Engineer: The target is the putative hemin-binding periplasmic protein HmuT from Leptospira.

Target sequence: MKKLITLALFLCLPASIFAEAKDLRIVTLNGTVSEIVFALGKGKLVVGNDTSSLYPPEALALPKVGYQRALSAEGILSLKPNLILGLEYAGPPEVIEQLKSAGIKVIIYPGSPGVEPALNNILAIGKDIGAEKEAQKIVQDIRKKHSKIAEKVSKLKSKPKVLFVYHRGTSLAQVSGTETPADEMIRLGGGINAVNGFKGFKPITPEAVIAAQPDIILIPSRGLESLGGKDGVFSLPGVKDTPAGKKARVVSIDDLVLLGFGPRLGQGIEELFESFHSKTSEKK

Starting minibinder sequence: MTPEEEIKDFMKRLLVIRDEFLDAYDKWDAKGTGDKEEYNRIMKKYQKKFNKLSKKNNKFLDELK

Here is the predicted structure of the unmutated complex.
């Protein structure tokens, strides 16, 4: 009789015993989180992710569960995850609460842009999925690349003014002011944000673009494609009347590398520095 | 198709669906009503499209592993 009671107690606690690292079924709610899990060598545990999850190809190909701020609770639940990893912007909040109420472990990491926040997220995710050594290696590589470029930036005699443009589908193009991931990446690459009069993103206007006087247009690769290439960028309101337009200076970098603050952050900083300060970049 | 061309084609098809989805979501959000039934309808519609895309490429995806 005592053995049967003890066995029934163990049967009443299956969820806590079931959630071991080797049996994880992970849904990632953000492209950066998805990329980190793959870079840590745990991509086989990921059963679905959102539509910002474009890299690596194995992550791209997984079942999609909406967009990071517009998630499908039913789409996520149908994949039977036992761990959900996301950033602060995961939503709407009602969907996140639905997932928690279904008894699934949900971990939300900070979404702040910056080198140290990015490194902290890689380390935290590595700890949460049993990949601490791999996380330390990635963090060390990013620190080395960042430190090298930061030293080069500190020696610059001048920095180009950079206008960040975001464009998707048929929407109006947007430009980045201060306190954005784009603003931080411009600074890390040794540029100056051409826009300092507002925080966040605002629709492009010809008056603002001309007043900003950018030397370089910075645009994610998907945005460059959605505008139809460099000609589409130079057709944006006011761009032709700027130094960037007159010198045909467009810098384009992969969306996740540029804005994700993920495992390729060090690469992104190096690419921006080289593009901002290369004597050949004016002809591309 | 080469593997690189297949990845690029898959991404192109995914991004078309994503952009349609986000346009539908943006219209729902702009109404400001928080209509949960309409939200779920949008999510169900586009979840079917995402699933269909993933299913078509299962053989290619297995070869990437």
């Amino acid at each position: 009789m005592k053995k049967l009671i003890t066995l029934a107690l163990f049967l009443c606690l299956p969820a806590s015993i079931f959630a071991e690292a080797k049996d994880l079924r992970i849904v990632t709610l953000n492209g950066t989180v998805s990329e980190i899990v793959f870079a840590l060598g745990k991509g086989k545990l990921v059963v679905g992710n959102d539509t910002s999850s474009l890299y690596p190809p194995e992550a791209l190909a997984l079942p999609k569960v909406g967009y990071q701020r517009a998630l499908s609770a039913e789409g996520i639940l149908s994949l039977k995850p036992n761990l959900i990893l996301g950033l602060e912007y995961a939503g709407p909040p009602e969907v996140i609460e639905q997932l928690k109420s279904a008894g699934i472990k949900v971990i939300i990491y900070p979404g702040s842009p910056g080198v140290e926040p990015a490194l902290n997220n890689i380390l935290a995710i590595g700890k949460d999925i049993g990949a601490e050594k791999e996380a330390q290696k990635i963090v060390q590589d990013i620190r080395k690349k960042h430190s090298k470029i930061a030293e080069k930036v500190s020696k610059l005699k001048s920095k180009p003014k950079v206008l960040f443009v975001y464009h998707r589908g048929t929407s109006l193009a947007q430009v980045s002011g201060t306190e954005t991931p784009a603003d931080e990446m411009i600074r890390l690459g040794g540029g100056i944000n051409a826009v300092n009069g507002f925080k966040g993103f605002k629709p492009i206007t010809p008056e603002a673009v001309i007043a900003a006087q950018p030397d370089i247009i910075l645009i994610p690769s998907r945005g460059l494609e959605s505008l139809g290439g460099k000609d589409g960028v130079f057709s944006l309101p006011g761009v032709k009347d700027t130094p960037a337009g007159k010198k045909a200076r467009v810098v384009s970098i992969d969306d996740l590398v540029l804005l994700g603050f993920g495992p390729r952050l060090g690469q992104g900083i190096e690419e921006l520095f080289e593009s901002f300060h290369s004597k050949t970049s004016e002809k591309k | 198709m080469t593997p690189e061309e297949e990845i690029k084609d898959f991404m192109k098809r995914l991004l078309v669906i994503r952009d349609e989805f986000l346009d539908a979501y943006d219209k729902w959000d702009a109404k400001g009503t928080g209509d949960k039934e309409e939200y779920n309808r949008i999510m169900k519609k586009y979840q079917k499209k995402f699933n269909k895309l993933s299913k078509k490429n299962n053989k290619f995806l297995d070869e990437l592993k």

Analyst: All structures here are generated by a model, and the effects on binding are predicted from them rather than measured.

Engineer: The first trial makes two mutations in the binder's first helix, R18Q and D19P. What happens?

Analyst: R18 rests against target T51, while D19 only grazes target R168 and G169. With both changed, computed binding goes down sharply, and the starting design remains the baseline. No reliable bound arrangement emerges. Proline is the likelier culprit, since it lacks the backbone NH that a helix uses for hydrogen bonding, but this trial cannot separate the two mutations.

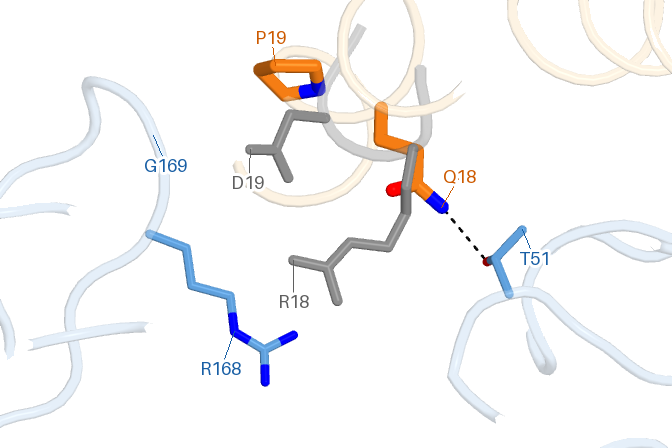
R18Q and D19P near target T51, R168 and G169, with old side chains in gray, new ones in orange and target residues in blue. These views use one predicted model apiece and draw its polar contacts as dashes; the discussion ignores those that don't recur across predictions.

Engineer: What about D19W with L22P?

Analyst: Binder D19 is at the fringe of the contact, whereas L22, a turn further along, lies against target Y67 and R168. The predicted loss is large, and the variant cannot be placed on the target with confidence. Proline probably distorts the helix while removing leucine's packing, though the bulky tryptophan may contribute.

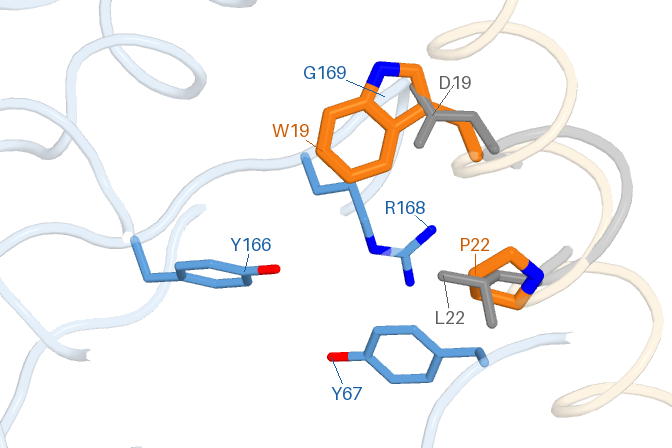
D19W and L22P, overlaid on the baseline's pose, with target Y67, Y166, R168 and G169.

Engineer: How does F50Y, in the binder's second helix, fare?

Analyst: F50 sits against target T51 and K64. The variant is expected to be a weaker binder. Tyrosine keeps both neighbors, but binder F21 loses its contact with target G66. The only addition is a hydroxyl, which may be costly to bury without a hydrogen-bond partner.

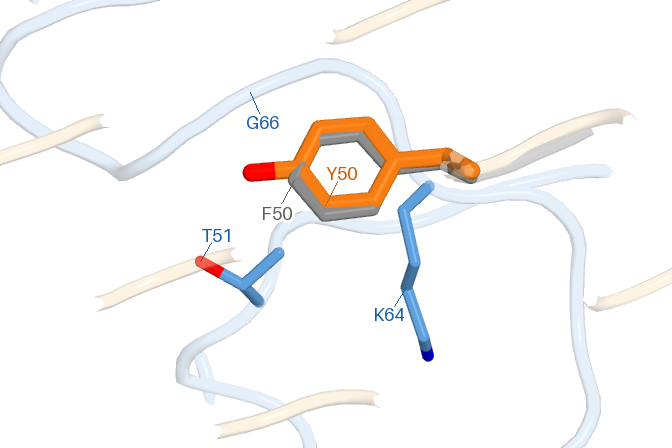
F50Y with target T51, K64 and G66.

Engineer: And L15A together with M43R?

Analyst: L15, on the first helix, touches target L54, and M43, on the second, meets target A70 and S72. Computed binding falls a long way, with no dependable pose to inspect. Alanine may give up a hydrophobic contact, and arginine may put a charge where a neutral chain fits better. Either could be responsible.

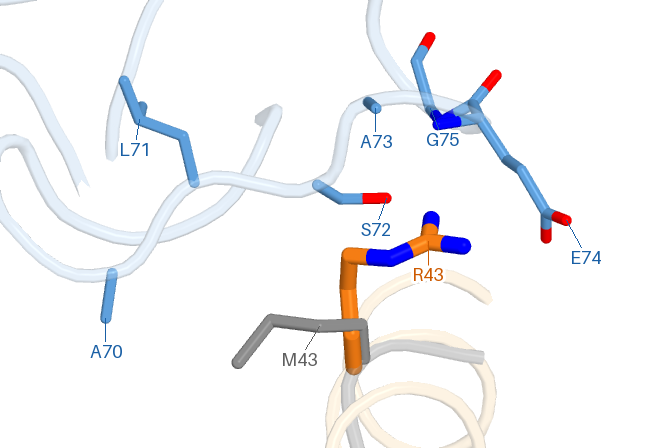
M43R, overlaid on the baseline's pose, beside the target stretch from A70 to G75.

Engineer: What does L64K do, near the binder's C-terminus?

Analyst: That leucine only brushes target P57 and E58. Computed binding is essentially unchanged, so the starting design is still the baseline. The lysine finds no lasting partner, even with the acidic E58 in the vicinity, which suggests that this position contributes little.

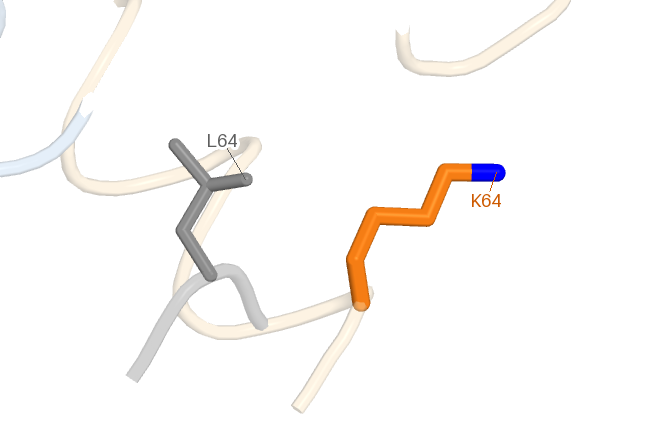
L64K, with the old binder overlaid on the new pose and no target residue near enough to draw.

Engineer: The next trial pairs K8L with N58W. What is the result?

Analyst: Neither K8, on the binder's first helix, nor N58, on its second, has a consistent contact with the target. The pair brings a predicted gain and becomes the baseline. L8 just reaches target R222, and W58 has no settled contact in this prediction, so the contacts do not explain the gain.

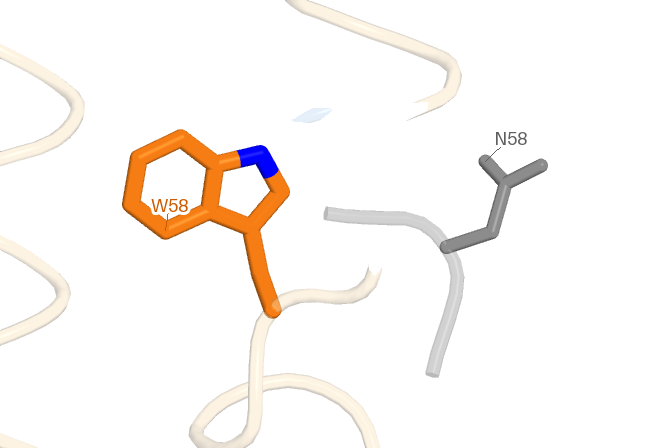
N58W, with the old binder superimposed on the new pose and no target residue within drawing range.

Engineer: On that baseline, what comes of M11Y and Y39M?

Analyst: Binder M11 lies against target L60 and R222. Binder Y39 hydrogen-bonds to the backbone of target L71 and touches target P92. This variant is expected to be a much weaker binder, and its placement is uncertain. A rigid ring may not fit where flexible methionine does, and methionine cannot replace tyrosine's hydroxyl, but the two effects are not separated.

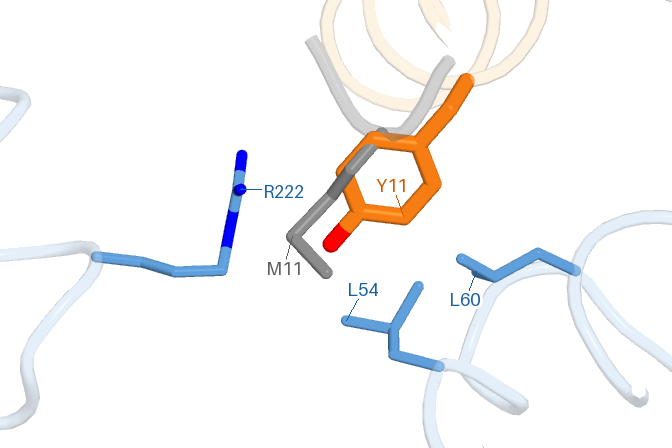
M11Y with target L54, L60 and R222.

Engineer: How about L14W with L22F?

Analyst: Both are on the binder's first helix, L14 against target K64 and L22 against target Y67 and R168. Computed binding drops steeply. W14 touches target T51, L54, L60 and K64 and hydrogen-bonds to the L60 backbone, while F22 keeps leucine's partners. However, the binder shifts. It picks up contacts with target T51, G169 and T170, but binder L15 leaves target L54, binder F21 leaves target A70, and the salt bridge from binder D23 to target R168 breaks. The larger rings seem to win their contacts at the expense of the overall fit.

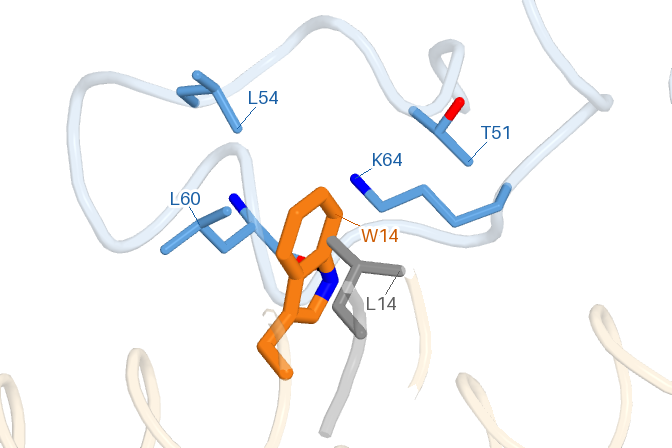
L14W with target T51, L54, L60 and K64.

Engineer: What does I7F do on its own?

Analyst: I7, early in the binder's first helix, leans on target P57. The mutation gives a large predicted loss and leaves no trustworthy pose. Both side chains are hydrophobic, so the ring's size or shape is the probable difficulty.

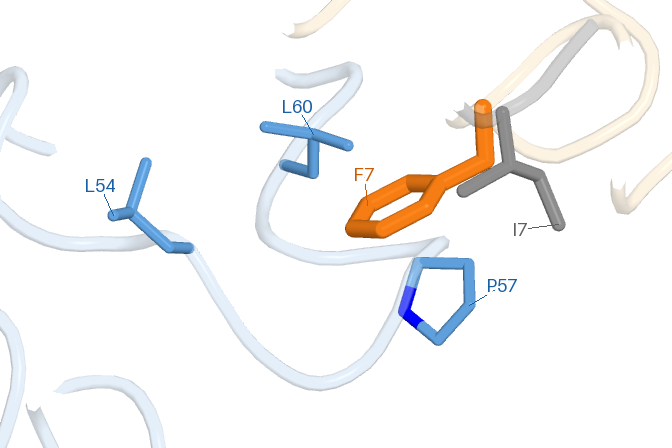
I7F, overlaid on the baseline's pose, with target L54, P57 and L60.

Engineer: And R18Q on its own?

Analyst: In the baseline, binder R18 still rests on target T51. Computed binding goes up, and R18Q joins K8L and N58W. Glutamine hydrogen-bonds to T51 and lies against target Y67, while binder Q47 gains a contact with target S72. A shorter, neutral amide seems to suit this spot better than a long, charged chain. That also points to D19P as the trouble in the first trial.

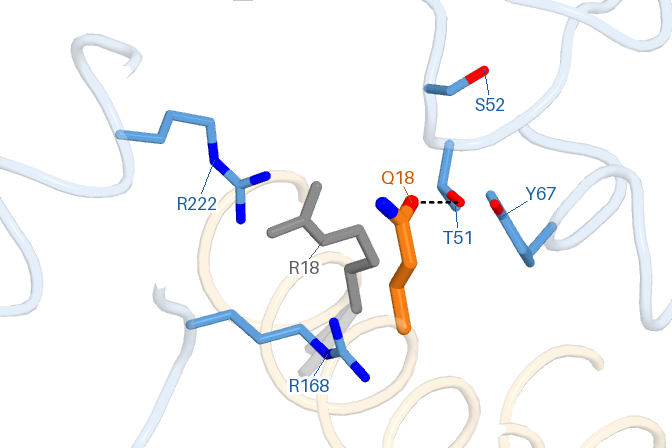
R18Q with target T51, S52, Y67, R168 and R222.

Engineer: What happens with L15Q and W58R?

Analyst: In the current baseline's model, binder L15 touches target L54 and R222. Binder W58 is now engaged too, lying against target P63, K64, G75 and L79 and hydrogen-bonding to the K64 backbone. Replacing both produces a predicted loss. Q15 hydrogen-bonds to R222 but leaves L54. R58 still touches P63 and L79, and hydrogen-bonds to target S78 and the K64 and G75 backbones. Among other changes, binder D19 loses its salt bridge to R222. The new polar bonds may not repay the loss of hydrophobic packing and that charge pair.

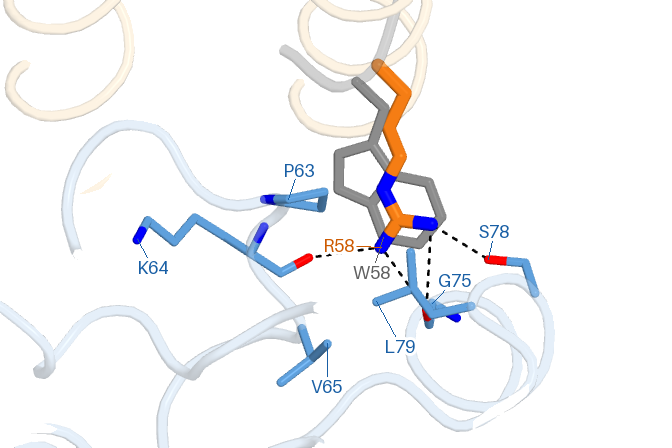
W58R with target P63, K64, V65, G75, S78 and L79.

Engineer: How do I7Q and D26G compare with the baseline?

Analyst: Binder I7 now sits against target L60 and A61, and D26, toward the other end of the same helix, forms a salt bridge with target R168. The expectation is a weaker binder. Q7 keeps A61 and hydrogen-bonds to the L60 backbone, but G26 has no stable contact. Binder L22 also lets go of R168, and binder M11 of target T51. The looser hold on R168 and glycine's poor helix propensity are plausible causes, though I7Q may share the blame.

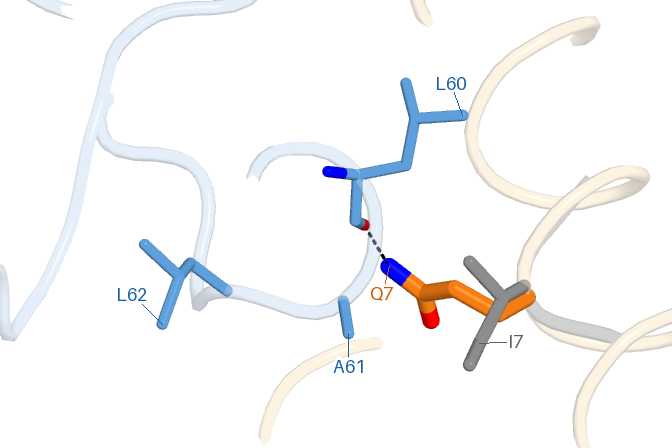
I7Q with target L60, A61 and L62.

Engineer: What about L14F with N57Q?

Analyst: Binder L14 contacts target T51 and K64, while N57, on the second helix, only skims target L62, P63 and K64. This design is expected to be a stronger binder, and both mutations enter the baseline. F14 keeps leucine's partners. Q57 lies against P63 and K64 and hydrogen-bonds to the L62 and K64 backbones, although binder M11 loses target T51 and binder D23 loses its bond to target S171. Glutamine's extra methylene probably brings the amide within reach of the backbone, but F14 may help as well.

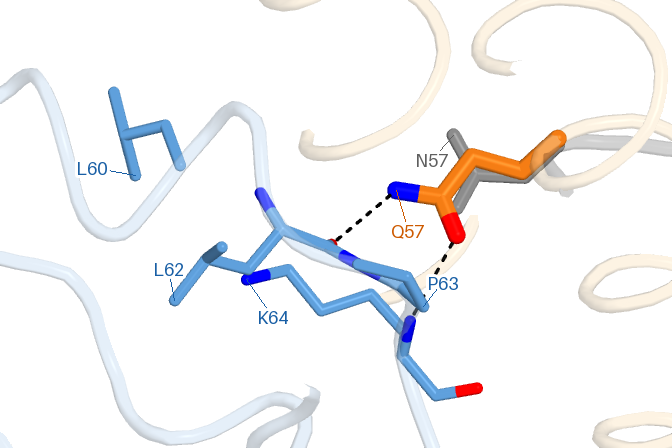
N57Q with target L60, L62, P63 and K64.

Engineer: What is the effect of Y25F?

Analyst: Y25, on the binder's first helix, rests on target R69. Computed binding stays about level, so the baseline keeps tyrosine. Phenylalanine makes the same contact, and binder D23 regains its bond to target S171. The hydroxyl appears dispensable here.

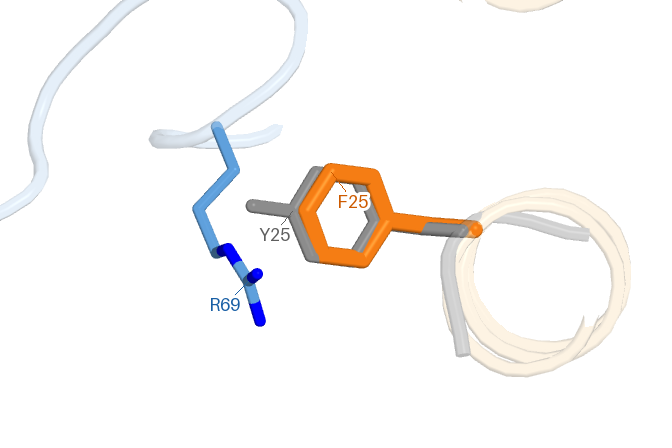
Y25F with target R69.

Engineer: Which design is best overall?

Analyst: The one carrying K8L, L14F, R18Q, N57Q and N58W. It has a confidently modelled interface and a large predicted gain over the start.

Final sequence: MTPEEEILDFMKRFLVIQDEFLDAYDKWDAKGTGDKEEYNRIMKKYQKKFNKLSKKQWKFLDELK

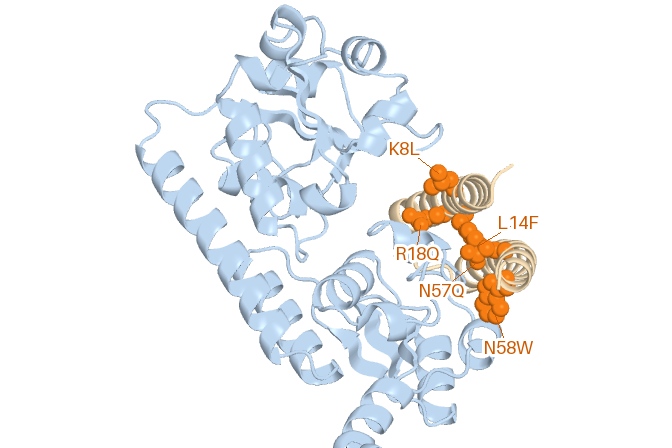
The whole final complex, with the target in pale blue, the binder in pale orange and side chains that differ from the start as orange spheres.

Engineer: So what does this target want from a binder?

Analyst: The predictions favor a largely hydrophobic face spread across both helices. On the first, binder I7, M11, F14 and L15 cover target T51, L54, L60, A61 and K64, while binder F21, L22 and a ring at position 25 meet target Y67, R69 and A70. On the second, binder M43 and F50 gather around target A70, and binder W58 and L61 around target P63.

They also favor polar groups with specific partners. Glutamine at binder position 18 bonds to target T51, the only gain traced to a single mutation. Binder Q47, S54 and Q57 bond to the target backbone, and binder N51 to target S72. The binder's acidic D19 and D26 pair with target R222 and R168, respectively.

The predictions argue against phenylalanine at binder position 7 and tyrosine at 50. Less certainly, because these mutations come in pairs, they disfavor proline or glycine within the first helix, tyrosine at 11 with methionine at 39, tryptophan at 14 with phenylalanine at 22, and trading the hydrophobic side chains at 15, 43 and 58 for small, polar or charged ones.